The target is the plasmid maintenance system killer protein from Coriobacteriaceae.

Target sequence: MEILYANGRVKKICTSEKAAHKLFGGDDWLVKALHAKIQALDAAVSLRDILLQPSFHLHPLKNKGRSKLKGYYAIDVKGRSNAWRITLQPLDDNQEPFACTNIDEIAGVVRVVQIEQVSKHYG

Starting minibinder: QEEERERRKEGREKFRKMNRLYFEEQQEFLKKVGKEVGSDEKKEKLLEKADEKLIEFYMKEYPKYRKRRFYEEEEEEEEERRRRR

Structure prediction before any mutation:
Amino acid sequence: MEILYANGRVKKICTSEKAAHKLFGGDDWLVKALHAKIQALDAAVSLRDILLQPSFHLHPLKNKGRSKLKGYYAIDVKGRSNAWRITLQPLDDNQEPFACTNIDEIAGVVRVVQIEQVSKHYG
Amino acid sequence: QEEERERRKEGREKFRKMNRLYFEEQQEFLKKVGKEVGSDEKKEKLLEKADEKLIEFYMKEYPKYRKRRFYEEEEEEEEERRRRR
Repeated sequence: MEILYANGRVKKICTSEKAAHKLFGGDDWLVKALHAKIQALDAAVSLRDILLQPSFHLHPLKNKGRSKLKGYYAIDVKGRSNAWRITLQPLDDNQEPFACTNIDEIAGVVRVVQIEQVSKHYG
Repeated sequence: QEEERERRKEGREKFRKMNRLYFEEQQEFLKKVGKEVGSDEKKEKLLEKADEKLIEFYMKEYPKYRKRRFYEEEEEEEEERRRRR
């Protein structure tokens, strides 16, 4: 798939071992896990390939507080027990968000994702 | 230069085929085990093991065919050095 990044910092984290190493406080396995997931996104034909892999735990983000995360999804960096997540937004062929928010309906036509952040999340 | 581009293209195609086969095999394995293992806790442990194997697969196989995402600046310098040969 085509991968876009929300900003230069996110791009560096996802494409540089040095930047990812700094983010993860020197945890080399987290660096490898992150970049393996980015490589899987790059190699996938569509987001459906990721959806069908249960170990990624692709799931929609809940709208909490004032912030609206409609149309944003997360996958695990290193698995469910680890708190790190990759937040991404599926985009259509015009690089626009989908109006439909049902991932099961759109995943097969998602050819572009934007990585929004790599962050630690509890719960 | 044309030989190198063709090698990269072939490597990407091979990796995509391996990636698709790997995902299909992992899905069938998890589906089969999910039917035999009755608890969600045991399922999650198997998913963690599958994720570890997936990470190991990409660490081993992806760099053979595509490194551009990690070393864009270094790859440009490396290509320039190779041309000076």

All structures and outcomes here come from computation rather than measurement, and real binding may differ.

The first trial changes the binder's arginine 16 to serine and isoleucine 55 to methionine. Arg16, in helix 1, grazes the target's Asp42 and Ala43, while Ile55, in helix 2, rests on its Trp29, Ala33 and Ala36. Predicted binding is about the same, so the starting design remains the incumbent. Methionine keeps the alanines but loses Trp29, and the binder shifts, apparently trading old contacts for comparable ones.

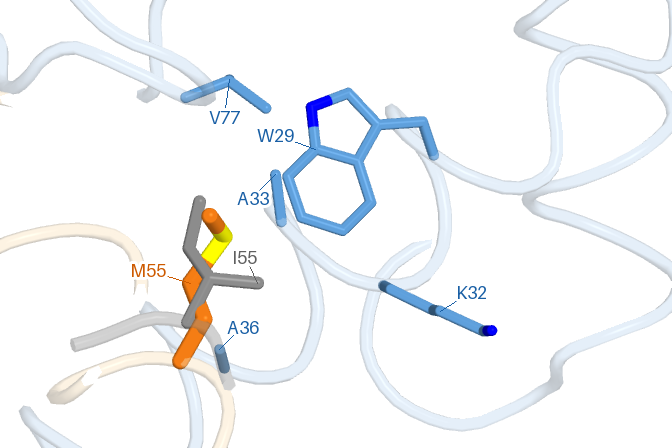
Isoleucine 55 to methionine near the target's Trp29, Ala33 and Ala36, with the old side chain gray, the new one orange and target residues blue. The close-ups each come from a single predicted structure, whose polar contacts are dashed; a bond that most other predictions lack is treated as absent in the text.

Trial 2 makes three edits: leucine 54 to glutamine, arginine 69 to threonine and phenylalanine 70 to histidine. On the target, Leu54 touches Phe56, Arg69 forms a salt bridge with Asp42, and Phe70 meets Thr15 and His35. The combination is computed to be unfavorable. The variant cannot be placed reliably, perhaps because it gives up hydrophobic surface and a charge pair at once.

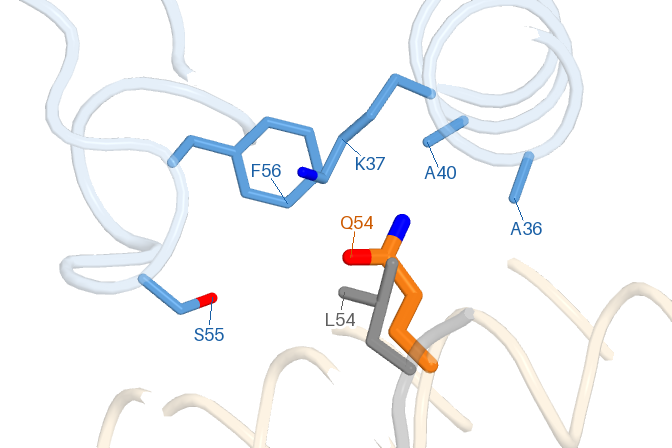
Leucine 54 to glutamine, near the target's Ala36, Ala40 and Phe56.

Next come phenylalanine 23 to leucine, glutamate 48 to valine and glutamate 72 to lysine. Phe23 lies against the target's Asp49, Gln53 and Phe56, Glu48 brushes its Ser81, and Glu72 has no lasting partner. The prediction hardly moves. Leucine retains only Gln53, and the other new residues make no regular contact, which suggests that the ring at 23 is dispensable.

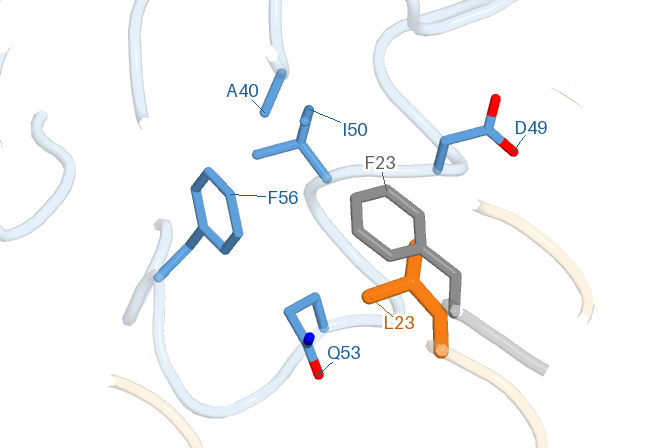
Phenylalanine 23 to leucine, with the target's Asp49, Gln53 and Phe56.

Trial 4 takes isoleucine 55 to phenylalanine and phenylalanine 70 to glutamine, altering the residues that cover the target's Trp29, Ala33 and Ala36 and its Thr15 and His35, respectively. This is a far poorer predicted binder, with no dependable pose. A rigid ring may not fit where flexible methionine did, though the edit at 70 could also be responsible.

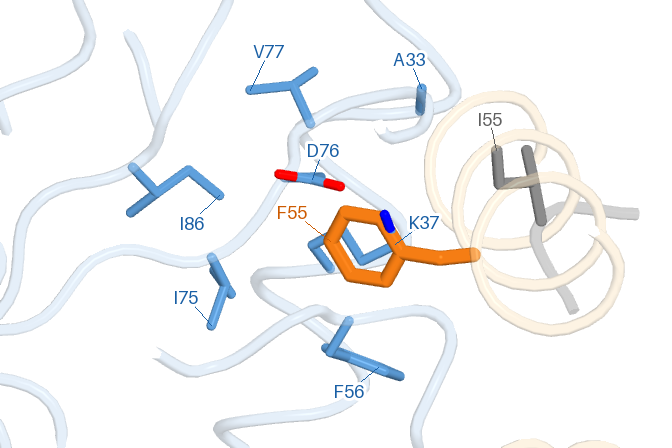
Isoleucine 55 to phenylalanine, laid onto the earlier pose near the target's Ala33, Lys37 and Val77.

Trial 5 pairs arginine 16 to lysine with arginine 69 to tyrosine. The first arginine only skims the target, while the second pairs with its Asp42. The edits are computed to be unfavorable, and the placement becomes uncertain. Lysine preserves the charge at 16, so the lost salt bridge at 69 is the likelier cause.

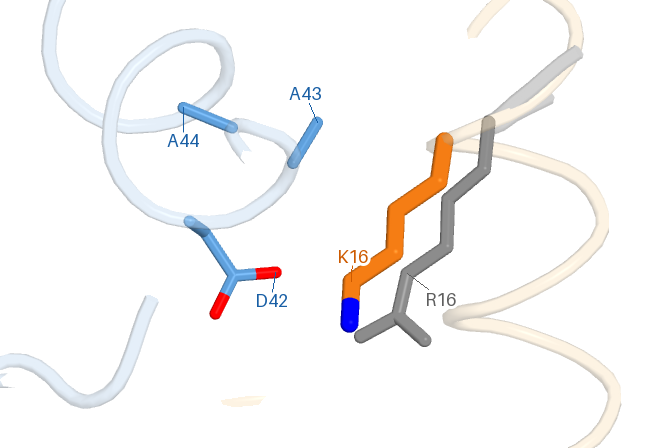
Arginine 16 to lysine, beside the target's Asp42, Ala43 and Ala44.

In trial 6, the edits are aspartate 51 to glutamate and tyrosine 58 to tryptophan. Asp51 forms a salt bridge with the target's Lys37, and Tyr58 lies along its Ala36, Gln39 and Ala40. The result is a poorer predicted binder that has no clear pose. Both replacements are larger, and either might crowd the target's helix.

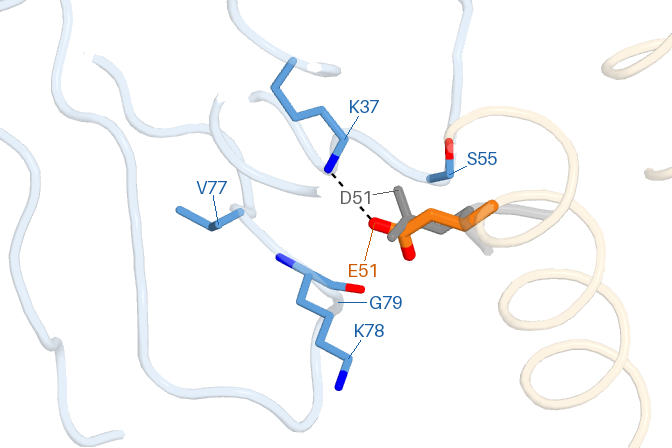
Aspartate 51 to glutamate, near the target's Lys37 and Lys78.

Trial 7 repeats aspartate 51 to glutamate, now with glutamate 52 to alanine and glutamate 56 to leucine. Asp51 pairs with the target's Lys37, and both glutamates graze its Trp29. Predicted binding is level with the incumbent's. Glu51 keeps the salt bridge and reaches the target's Lys78, while Ala52 still skims Trp29 and Leu56 drifts away. Since the longer acid is tolerated here, Trp58 becomes the main suspect in trial 6.

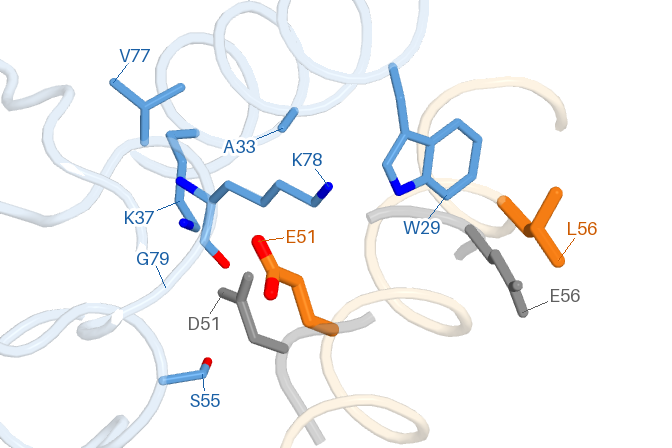
Aspartate 51 to glutamate and glutamate 56 to leucine, with the target's Trp29, Lys37 and Lys78.

Trial 8 changes asparagine 19 to leucine and phenylalanine 23 to methionine, both in helix 1. Asn19 scarcely reaches the target's Ala43 and Ala44, while Phe23 contacts its Asp49, Gln53 and Phe56. This is a far better predicted binder and becomes the incumbent. Leu19 settles against the target's Gln39 and Ala43, and Met23 meets Ala40 and Gln53, hydrogen bonding to the latter through its own backbone. The binder's Arg16 and Arg20 also engage the target's Asp42 and the Ala43 backbone, respectively. Nonpolar, nonaromatic side chains probably let helix 1 sit snugly on this alanine-rich surface, though the credit cannot be divided between them.

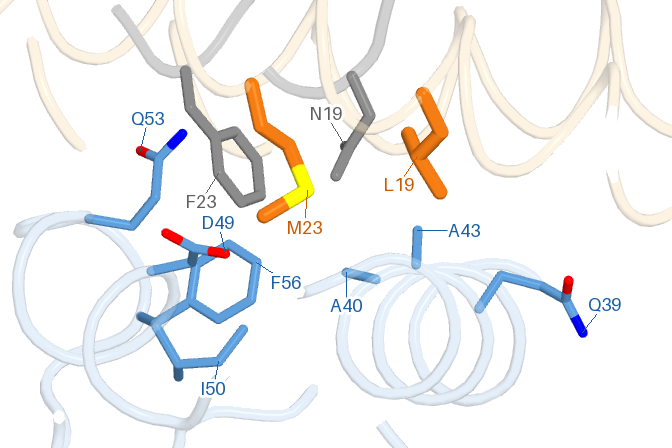
Phenylalanine 23 to methionine and asparagine 19 to leucine, with the target's Gln39, Ala40, Ala43 and Gln53.

Building on Leu19 and Met23, trial 9 tries arginine 16 to lysine, phenylalanine 29 to tyrosine and leucine 54 to tyrosine. Arg16 now has a salt bridge to the target's Asp42, Phe29 has no target partner, and Leu54 touches the target's Phe56. The set is computed to be neutral. Lys16 keeps the bridge, and Tyr54 adds packing with the target's Ala36 and Ala40 and a hydrogen bond to the Ala36 backbone. The binder's Gln27 loses a hydrogen bond, which may offset the gain.

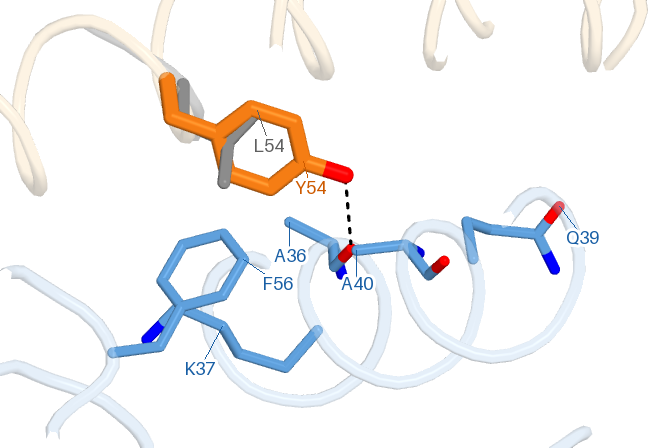
Leucine 54 to tyrosine, among the target's Ala36, Ala40 and Phe56.

Trial 10 combines leucine 54 to tyrosine with glycine 34 to leucine and glutamate 56 to lysine. Leu54 sits against the target's Phe56, Gly34 makes no regular contact, and Glu56 brushes the target's Trp29. The trio is computed to be favorable, and all three edits enter the incumbent. Tyr54 spans the target's Ala36, Ala40 and Phe56 and hydrogen bonds to both alanines' backbones. Lys56 lies on Trp29, and Leu34 just reaches the target's Pro54. Lysine suits an aromatic face, and replacing glycine may steady helix 1. As Tyr54 brought no net gain in trial 9, its companions probably matter.

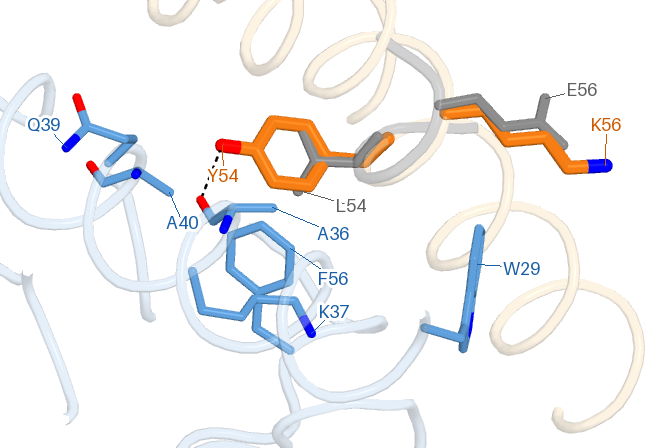
Leucine 54 to tyrosine and glutamate 56 to lysine, with the target's Trp29, Ala36, Ala40 and Phe56.

Trial 11 takes tyrosine 54 to phenylalanine, tyrosine 58 to serine and glutamate 74 to aspartate. Tyr54 bonds to the target's backbone, Tyr58 covers its His35, Ala36 and Gln39, and Glu74 has no target partner. Little changes in predicted binding. Phe54 keeps the packing and adds the target's Lys37, while Ser58 hydrogen bonds to Gln39. The hydroxyl at 54 therefore seems optional.

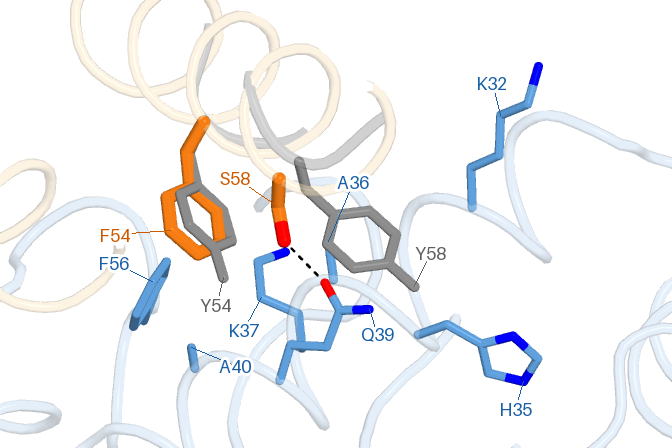
Tyrosine 54 to phenylalanine and tyrosine 58 to serine, near the target's Ala36, Lys37, Gln39 and Phe56.

The edits in trial 12 are leucine 19 to tyrosine, leucine 47 to histidine and isoleucine 55 to serine. On the target, Leu19 touches Gln39 and Ala43, Leu47 touches Pro54 and Ser55, and Ile55 touches Trp29, Lys32 and Ala33. Together they are computed to be strongly unfavorable. His47 keeps its predecessor's partners, but Ser55 retains only Trp29. Tyr19 hydrogen bonds to the target's Ala36 backbone, while the binder's Tyr54 loses its bonds there and at Ala40. Competition between the tyrosines and reduced hydrophobic cover at 55 are both plausible causes.

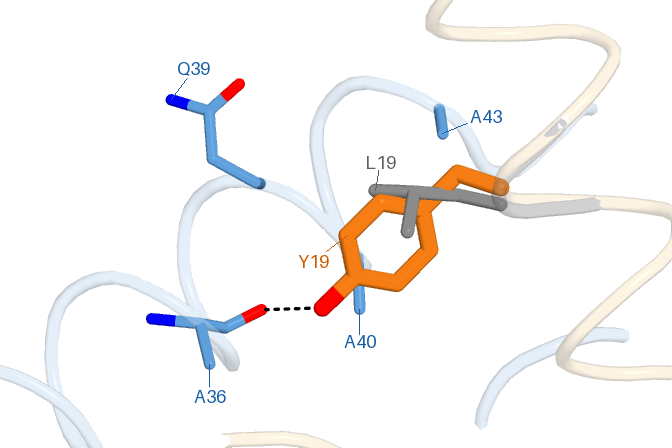
Leucine 19 to tyrosine, with the target's Ala36, Gln39, Ala40 and Ala43.

Trial 13 brings arginine 16 to lysine, tyrosine 54 to phenylalanine and methionine 59 to alanine. The old residues contact the target's Asp42 and Ala43, its Ala36, Ala40 and Phe56, and its Trp29 and Lys32, respectively. The variant is a comparable predicted binder. The salt bridge at 16 and the packing at 54 survive, and Ala59 loses Trp29, which the binder's Ile55 and Lys56 may cover well enough.

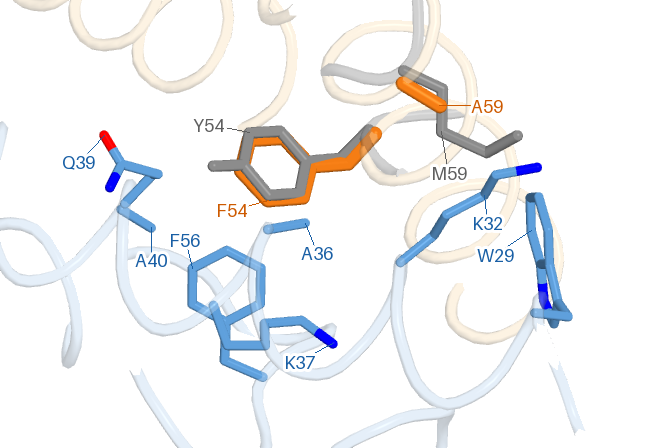
Tyrosine 54 to phenylalanine and methionine 59 to alanine, near the target's Trp29, Lys32, Ala36 and Phe56.

Trial 14 changes lysine 9 to aspartate and glutamate 76 to methionine, where neither original residue holds a target contact. The computed effect is negligible, probably because the replacements also stay clear of the interface.

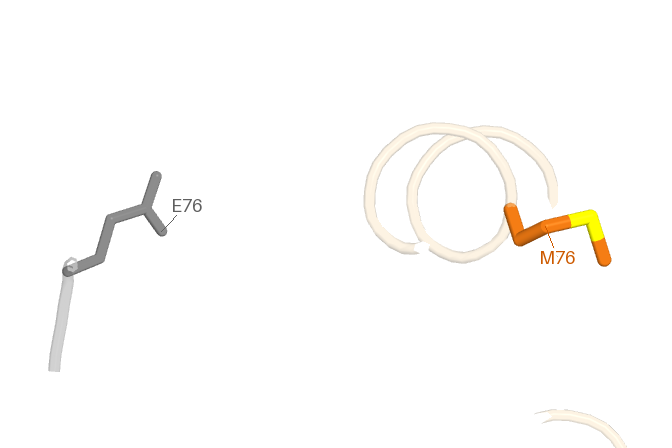
Glutamate 76 to methionine, with the old binder laid onto the new pose and no target residue close enough to draw.

Near the binder's ends, trial 15 makes glutamate 4 to leucine and arginine 83 to histidine, both at positions without a target partner. Predicted binding holds steady. Neither new residue engages the target, although the binder's Glu44 gains a hydrogen bond to the target's His57.

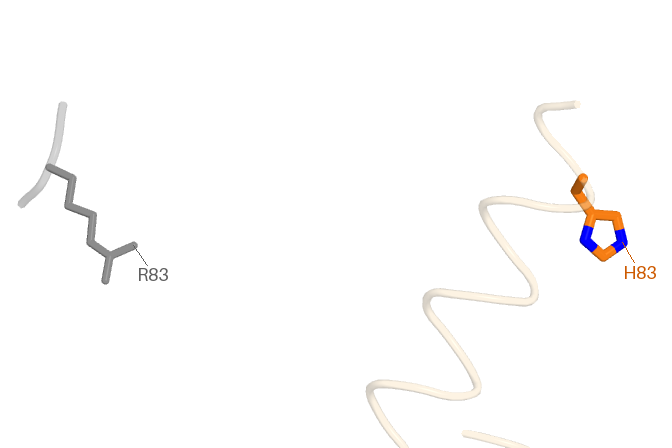
Arginine 83 to histidine, with the old binder laid onto the new pose and no target residue nearby.

Trial 16 couples arginine 16 to lysine with tyrosine 58 to alanine. Arg16 pairs with the target's Asp42, and Tyr58 lies over its His35, Ala36 and Gln39. The pair is computed to be roughly neutral. Lysine again keeps the bridge, and Ala58 holds only Ala36. The binder's Ile55 and Tyr62 pick up Ala36 and Gln39, as they did with Ser58, so neighbors appear to compensate.

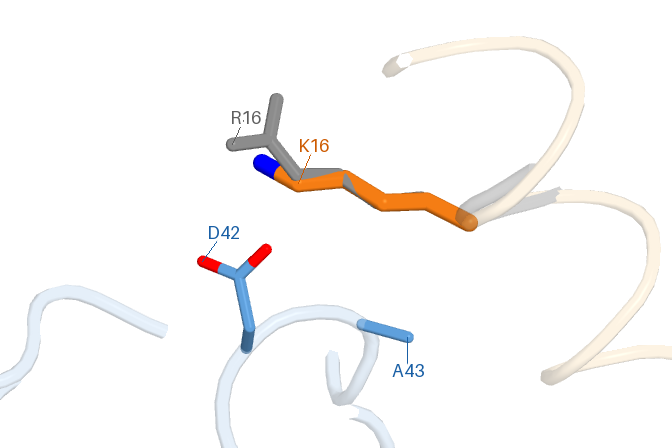
Arginine 16 to lysine, against the target's Asp42 and Ala43.

Trial 17 tries glutamate 24 to glutamine and tyrosine 71 to tryptophan. Glu24 grazes the target's Gln53, and Tyr71 skims its Thr15, Ser16 and Glu17. The result is neither a better nor a poorer predicted binder. Both light contacts vanish, and the target's Gln53 exchanges the binder's Met23 for a hydrogen bond with its Gln26, apparently an even trade.

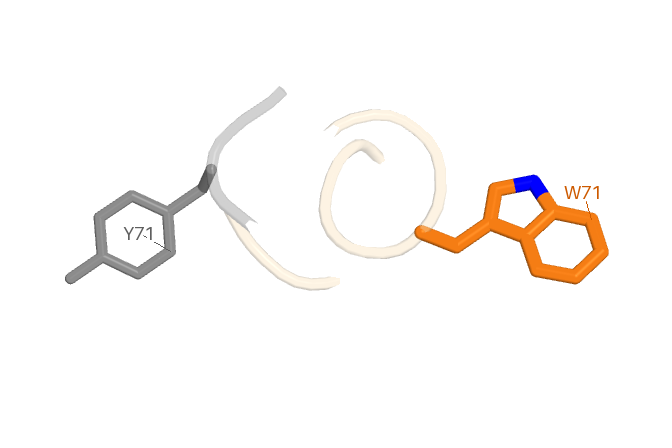
Tyrosine 71 to tryptophan, with the old binder laid onto the new pose and no target residue in range.

The best design is the incumbent from trial 10, a far better predicted binder than the start, with a confidently modelled interface. It carries Leu19, Met23, Leu34, Tyr54 and Lys56.

Final sequence: QEEERERRKEGREKFRKMLRLYMEEQQEFLKKVLKEVGSDEKKEKLLEKADEKYIKFYMKEYPKYRKRRFYEEEEEEEEERRRRR

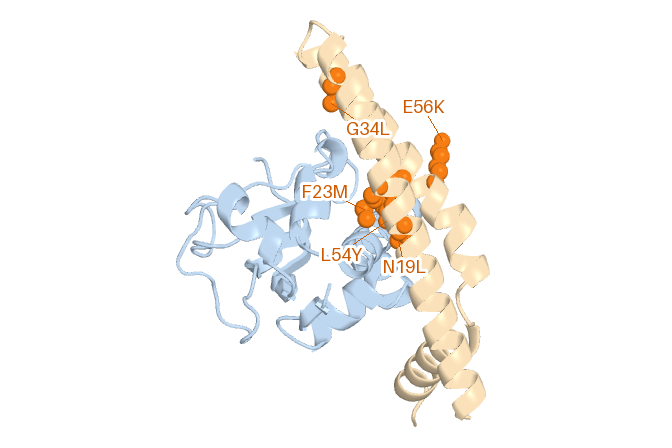
The final complex, with the target pale blue, the binder pale orange and side chains that differ from the start as orange spheres.

Against this target, the predictions favor two binder helices that cover the surface from the target's Trp29 to Ala43 and the nearby stretch from Leu52 to Phe56. In the binder's helix 1, they favor leucine at 19 together with methionine at 23, and arginine or lysine at 16 to pair with the target's Asp42. In helix 2, they favor an acid at 51 for the target's Lys37, tyrosine or phenylalanine at 54 over its Ala36, Ala40 and Phe56, and a medium-sized hydrophobic residue at 55. Lysine at 56, against the target's Trp29, and leucine at 34 accompany the ring at 54 in the best design. Positions 58 and 59 can each be small, and the tested edits near the binder's ends make little difference.

The predictions argue against tyrosine at 19, histidine at 47, glutamine at 54, phenylalanine or serine at 55, tryptophan at 58 and, in the starting design, replacing Arg69 or Phe70. Each was tested only alongside other edits, so these are cautions about combinations as much as about single residues.